The target is cytochrome c-551 from Pseudomonadota: MTRTLSIRQALTVAALASATLFSSSAFAFDAAAADATLRREGCFKCHAADRKKDGPTYREVAARYKGKPDAEKRLLTHITTGEKAKFADGHEEDHKIIKTKDVNEIKNAIQWILSL

The starting binder is a 66-residue minibinder: SPPPGQGSDEELIVALVDAVDNNLNLDFDQWIRDLAAQGQQIPPEIQRELRRTFDLARRRARAAAQ

This is the structural model for those sequences.
């Protein structure tokens, strides 16, 4: 019974698969919520998406983690524990610690950063 | 794509940091055993990663308590 699942159903499945790819890529972040989280936590004092400040740009952060399967976990550990952050000139400081304990809020902000 | 259980690892990290913040003398091995007693068996590789997280969080929390 091949089927009644015709070319039309295959195309529908392909369209749903495309939507699934957006969801599967974990781009289901809320950019406005990510901005609000990062702003409330004071992250923009040291970071911006494209402009260098005391910390690397978020685009630089995203590039550093591109293709790494543990990127989200590593960033989450970094900002919740205050690991040493290495600056371009080689000096290190303890990173600011995100205060929220809402794991979904933290993950949303990280996913936005990693999407750059 | 995120694997099944990805949120579980991130949830464990945040829970561990919170537990350390609320108890500077938290026993990591006991924390792992308590989770196992509740049915949450953590694979050894993840336990090693969590121990690194624990050491970082404890150092930070103890420094903040000065």

The site combines a helical face of the target (Glu72, Lys73, Leu76, Thr77, Thr81, Val103, Lys107) with neighboring loops and strands (Gly82 to Lys84, Asp94, His95, Ile97, Lys101). The binder meets it with its first and third helices. Every structure and outcome here is predicted from a modeled interface, and none is measured.

## Round 1: E11L

What happens when E11L puts a hydrophobic side chain on the binder's first helix? The variant comes out behind the starting design in the prediction. Glu11 rests against the target's Val103, which might seem a natural partner for leucine, yet the model cannot place the variant with confidence. The contacts do not explain the loss.

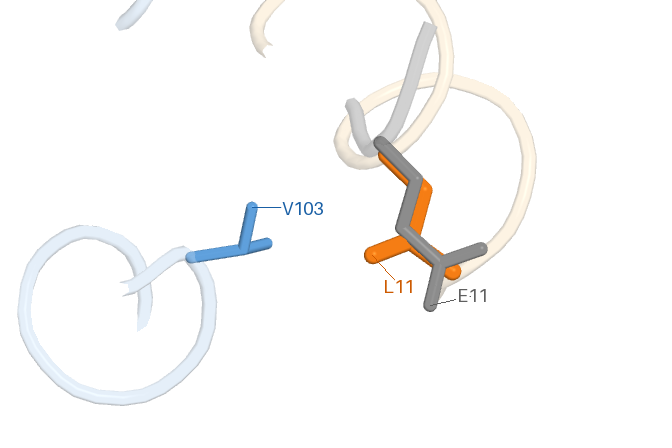
E11L beside the target's Val103, with the old side chain gray, the new one orange and target residues blue. Each close-up shows one of several predicted models, with close polar atoms joined by dashes; the discussion ignores those that don't recur across predictions.

## Round 2: R52I + L56P

How does the third helix take R52I + L56P? The pair is a predicted loss. The binder's Arg52 has no lasting contact with the target, while Leu56 lies against the target's Thr81 and Glu83. The variant has no reliable placement. Proline lacks the backbone hydrogen a helix needs, making it the likelier cause, though it is not tested alone.

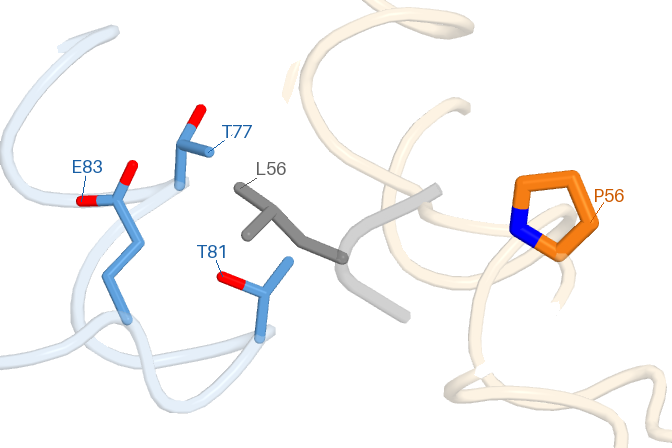
L56P, overlaid on the earlier design's pose, near the target's Thr77, Thr81 and Glu83.

## Round 3: P2Q + I13L

What follows from P2Q + I13L, in the opening loop and first helix? The variant is less likely to bind, by the model. The binder's Pro2 makes no regular target contact, but Ile13 nestles against the target's Lys73 and Leu76. With both replaced, the binding position becomes uncertain. Leucine's different branching may fit poorly, although the loop replacement could also matter.

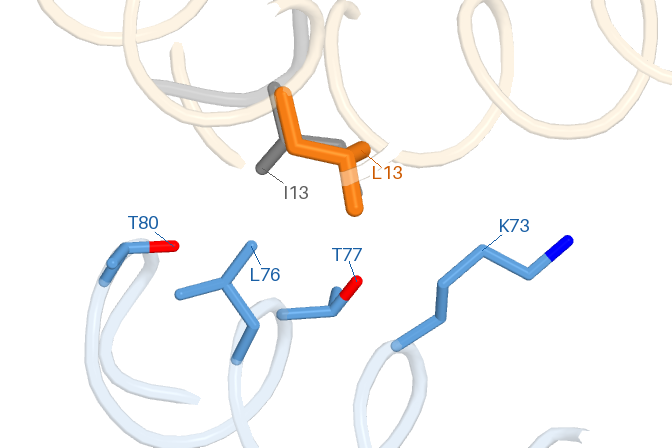
I13L with the target's Lys73, Leu76, Thr77 and Thr80.

## Round 4: E10A + A57V

Does E10A + A57V help or hurt? It falls behind in the prediction. The binder's Glu10 sits near a like charge, the target's Glu72, but also touches Leu76 and Lys107; Ala57 only grazes the target's Thr81. No dependable pose emerges. Alanine may give up useful packing along with the charge, or valine may crowd its spot.

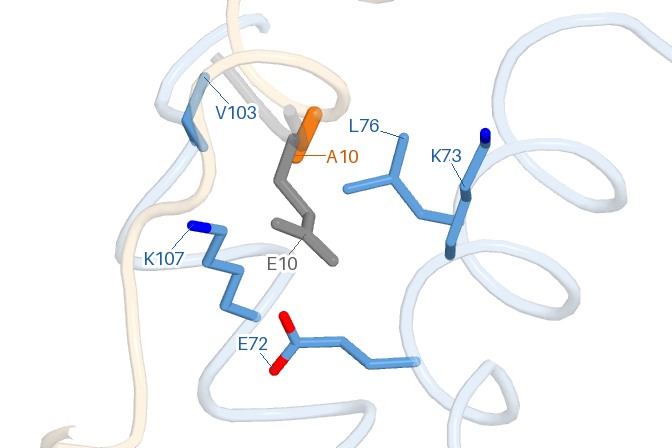
E10A among the target's Glu72, Lys73, Leu76, Val103 and Lys107.

## Round 5: D21Q + T53I

What comes of D21Q + T53I, one replacement in each contacting helix? The result is a large predicted gain, and it becomes the running best. The binder's Gln21 forms a hydrogen bond to the target's Lys101, where Asp21 made a salt bridge. Thr53 only brushed the target's Thr77 and Thr81, whereas Ile53 settles against Thr77, plausibly because its larger, nonpolar side chain fills the gap.

Elsewhere, the binder's Arg60 gains a hydrogen bond to the backbone of the target's Gly82 and a contact with Asp94, while Glu10 leaves the target's Lys107. Neither replacement can be credited alone.

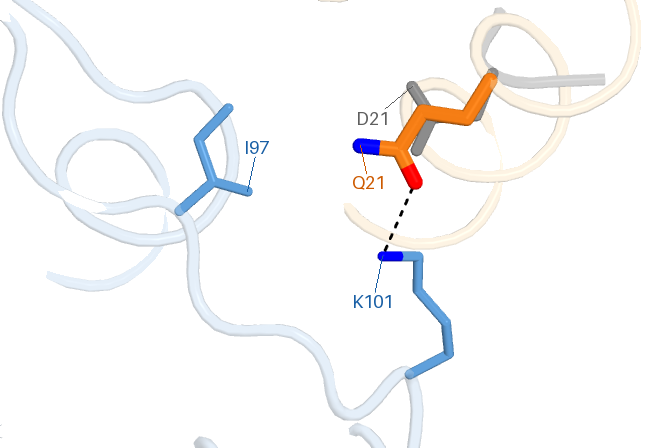
D21Q near the target's Ile97 and Lys101.

## Round 6: L56R

What does a positive charge do in the third helix, with L56R? This variant comes out ahead in the prediction and is carried forward. Like leucine, the binder's Arg56 lies against the target's Thr81 and Glu83. Its long stem can preserve that packing while its tip may complement the acidic Glu83 and Asp94. No new salt bridge appears, so this remains an inference.

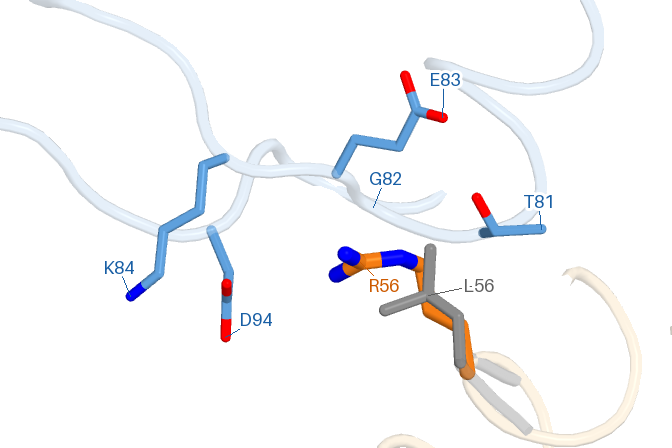
L56R with the target's Thr81 to Lys84 and Asp94.

## Round 7: E49Q

How does E49Q, which swaps an acid for an amide, fare? The prediction is essentially unchanged, so the running best keeps Glu49. Its salt bridge to the target's Lys73 becomes a hydrogen bond from Gln49. A neutral partner of the same length apparently serves this lysine about as well.

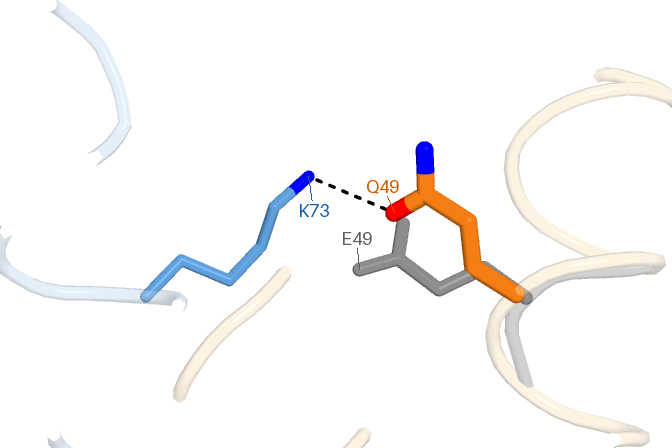
E49Q beside the target's Lys73.

## Round 8: G7L + E11V + I46M

Where does G7L + E11V + I46M leave the design? It is more likely to bind, by the model, and all three replacements enter the running best. The binder's loop position 7 still has no persistent target contact, and Met46 skims the target's Lys73 as Ile46 did. Val11 takes over the contact with the target's Val103, while Glu10 loses a hydrogen bond to the Lys73 backbone.

A compact nonpolar residue may suit Val103, and Round 1 warns that hydrophobicity alone is not enough. Still, the contacts do not reveal which replacement helps.

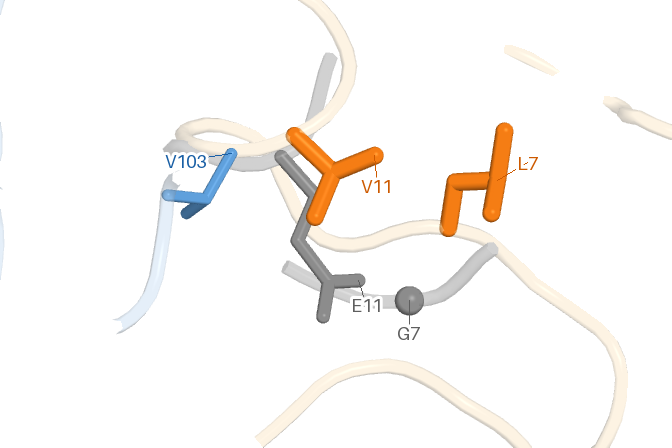
E11V and G7L, with the target's Val103.

## Round 9: R60F

What is the effect of an aromatic ring late in the third helix, through R60F? It brings a large predicted loss. In the running best, Arg60 makes hydrogen bonds to the target backbone at Gly82 and His95, forms a salt bridge with Asp94, and lies against Asp94 and Ile97. Phe60 keeps the packing but none of the polar bonds, which probably explains the drop. A renewed contact between the binder's Glu10 and the target's Lys107 does not compensate.

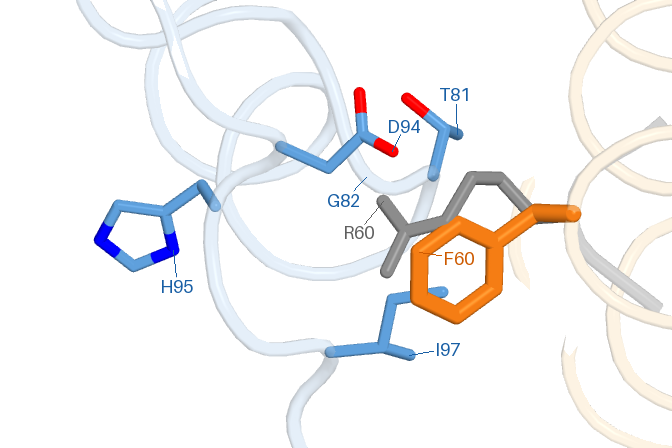
R60F among the target's Thr81, Gly82, Asp94, His95 and Ile97.

## Round 10: E10Q + V11I

How do the modest chemical changes of E10Q + V11I play out? The pair comes out far behind in the prediction. The binder's Gln10 turns the like-charge encounter with the target's Glu72 into a hydrogen bond and keeps Leu76, but loses Lys73. Ile11 touches the target's Val103 as valine did. The acid may be useful beside these lysines, or isoleucine may be too bulky; the pair cannot tell us which.

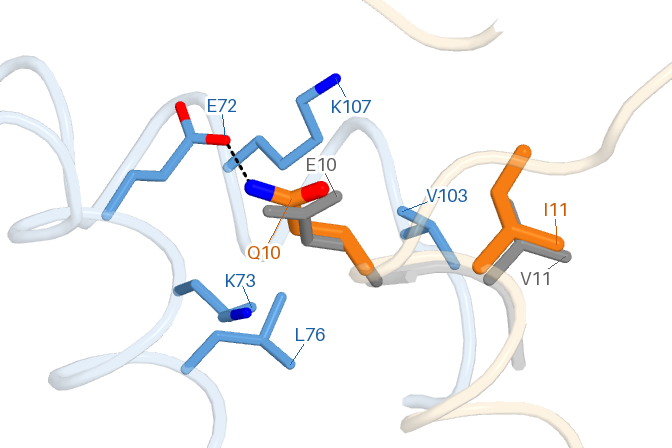
E10Q and V11I with the target's Glu72, Lys73, Leu76, Val103 and Lys107.

## Round 11: E49T

What about a shorter polar residue, with E49T? The design becomes less likely to bind, by the model. The binder's Glu49 forms a salt bridge with the target's Lys73, whereas Thr49 holds no consistent target contact. Since glutamine was tolerated, reaching the lysine seems to matter more than carrying a charge.

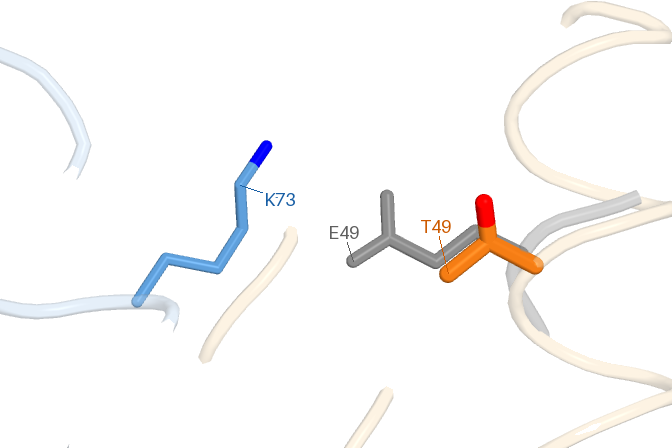
E49T beside the target's Lys73.

## Round 12: V11L + R56N

Which way does V11L + R56N move the design? The predicted loss is large. The binder's Leu11 still meets the target's Val103. Asn56 makes hydrogen bonds to the target's Thr81, including its backbone, but gives up arginine's packing against Thr81 and Glu83. The binder's Arg59 gains a salt bridge to the target's Asp94 while approaching the like-charged Lys84, and Glu10 regains Lys107. New bonds evidently need not mean a better interface, and either replacement could be responsible.

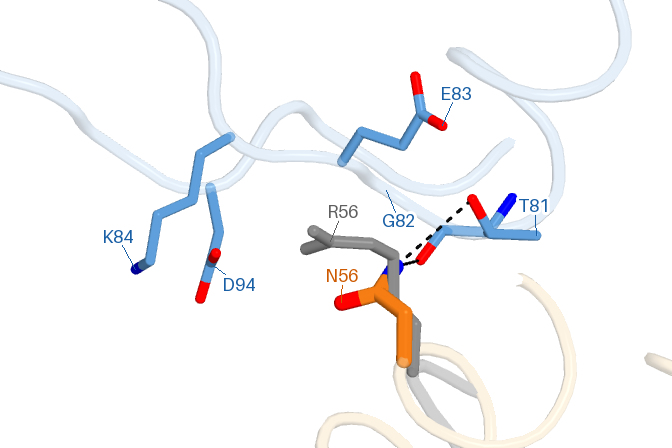
R56N with the target's Thr81 to Lys84 and Asp94.

## Round 13: V11E + Q21D + M46D

What do three acids, V11E + Q21D + M46D, do on this lysine-rich site? They leave the binder much less likely to bind, by the model. In the running best, Val11 touches the target's Val103, Gln21 bonds to Lys101 and Met46 grazes Lys73. The variant cannot be placed reliably. Two replacements undo parts of earlier gains, and the result suggests that adding opposite charge is not enough.

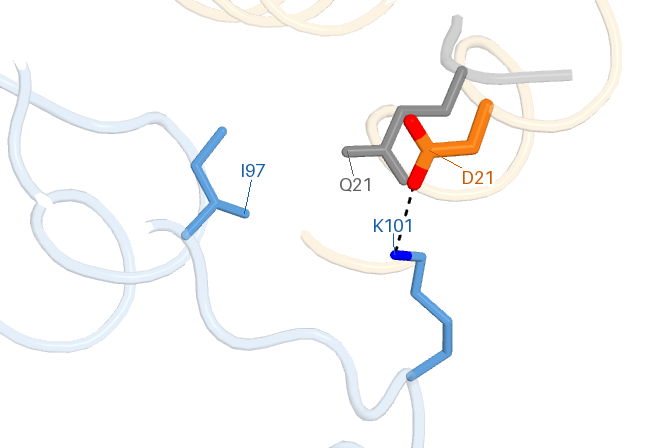
Q21D near the target's Ile97 and Lys101.

## Round 14: M46L

Does it matter if M46L exchanges one nonpolar residue for another? The prediction stays about level, and Met46 is kept. Methionine only brushes the target's Lys73, and the binder's Leu46 has no regular target contact, so that light touch seems to contribute little.

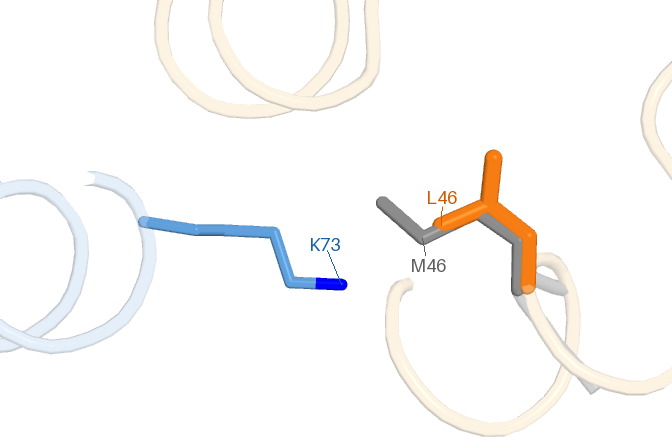
M46L near the target's Lys73.

## Round 15: E10Y + Q21D + E49D

What is the outcome of E10Y + Q21D + E49D? The trio lands far behind in the prediction. The binder's Tyr10 forms a hydrogen bond to the target's Glu72 and lies against Glu72, Leu76 and Lys107, but no longer Lys73. Asp21 trades the hydrogen bond with the target's Lys101 for a salt bridge, and Asp49 keeps the bridge to Lys73.

Meanwhile, the binder's Asp9 loses its packing and salt bridge with Lys73, and Val14 loses Leu76. The bulky ring may displace the first helix, though no replacement is isolated.

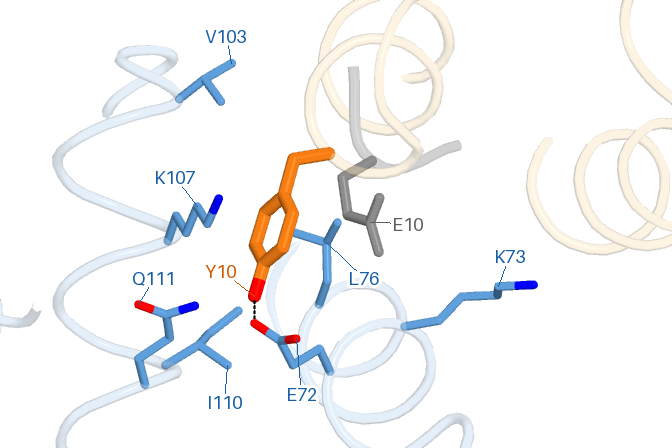
E10Y with target residues including Glu72, Lys73, Leu76 and Lys107.

## Round 16: R60L

How does an aliphatic side chain compare, with R60L? The model predicts a large loss. The binder's Leu60 touches the target's Gly82 and Asp94 but loses Ile97, both backbone hydrogen bonds and the salt bridge. Although Glu10 picks up the target's Lys107, Ile13 leaves Lys73, Val14 leaves Leu76 and Ile53 leaves Thr77. Together with Round 9, this suggests that arginine's polar tip anchors the binder.

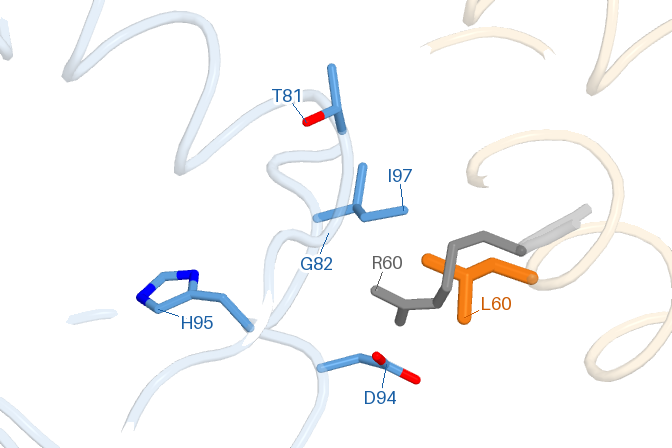
R60L among the target's Thr81, Gly82, Asp94, His95 and Ile97.

## Round 17: R56Y + R60I

What happens when R56Y + R60I changes two arginines together? The variant is far less likely to bind, by the model, and its position is unresolved. Arg56 had covered the target's Thr81 and Glu83, and Arg60 had bonded to Gly82, Asp94 and His95. Isoleucine cannot make those side-chain bonds, consistent with the other results at position 60, but tyrosine's share is unclear from this pair.

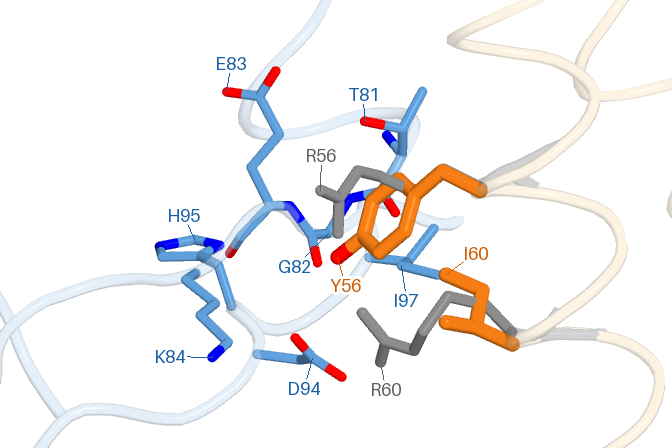
R56Y and R60I, overlaid on the earlier design's pose, with target residues including Thr81, Glu83, Asp94 and Ile97.

## Round 18: R56Y

And what does R56Y do alone? It produces a large predicted loss. The binder's Tyr56 keeps the contacts with the target's Thr81 and Glu83, adds Gly82, and makes a hydrogen bond to the Lys84 backbone. Those contacts do not account for the result. Arginine's flexibility and positive charge may suit this acidic patch better than a rigid, neutral ring.

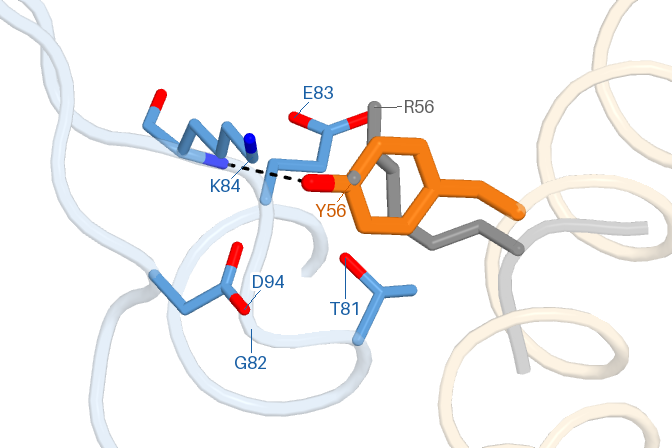
R56Y with the target's Thr81 to Lys84 and Asp94.

## Round 19: V14Y + V17L + E49Q

How does the design respond to V14Y + V17L + E49Q? It comes out well behind in the prediction, by a large margin. The binder's Val14 sits among the target's Leu76, Lys101 and Val103, Val17 grazes Thr80 and Thr81, and Glu49 pairs with Lys73. The model finds no trustworthy arrangement for the variant. Because E49Q alone made little difference in Round 7, crowding by one or both enlarged side chains is the likelier explanation.

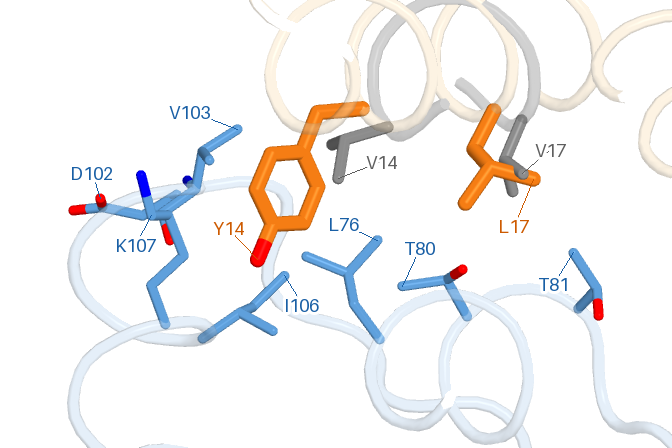
V14Y and V17L, overlaid on the earlier design's pose, with target residues including Leu76, Thr80, Thr81 and Val103.

## The resulting design

The overall best comes from Round 8 and carries G7L + E11V + D21Q + I46M + T53I + L56R. It stands far ahead of the start in the prediction, with a confidently modeled interface.

Its sequence is: SPPPGQLSDEVLIVALVDAVQNNLNLDFDQWIRDLAAQGQQIPPEMQRELRRIFDRARRRARAAAQ

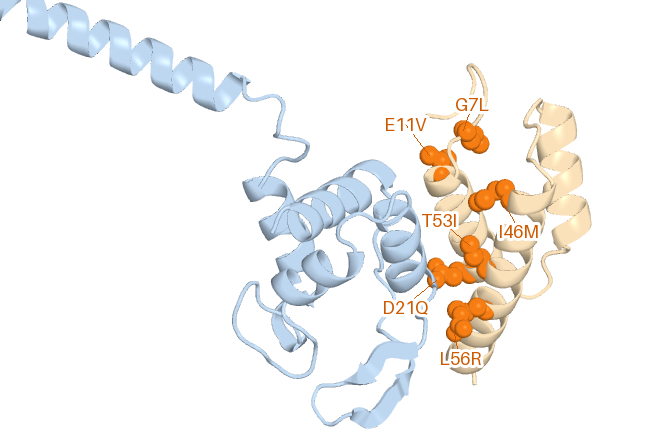
The whole final complex, with the target pale blue, the binder pale orange and side chains that differ from the start as orange spheres.

## What this target wants

The predictions most clearly favor two arginines on the binder's third helix. Arg60 bonds to the target's Asp94 and the backbone at Gly82 and His95, while Arg56 lies along Thr81 and Glu83. Binder position 49 needs a polar side chain that reaches the target's Lys73, and glutamate and glutamine serve about equally.

On the first helix, the favored design sets compact nonpolar residues, Val11, Ile13 and Val14, against the target's Leu76 and Val103, with Asp9 and Glu10 beside Lys73. It also places Gln21 at the target's Lys101 and Ile53 against Thr77 and Thr81. These preferences are less certain, since they rest on combined replacements or on contacts alone.

The predictions argue against nonpolar residues at binder position 60, tyrosine at 56, threonine at 49 and leucine at 11. More tentatively, they discourage proline within the third helix, extra bulk at 10, 14 and 17, and acids added merely because the target has lysines nearby.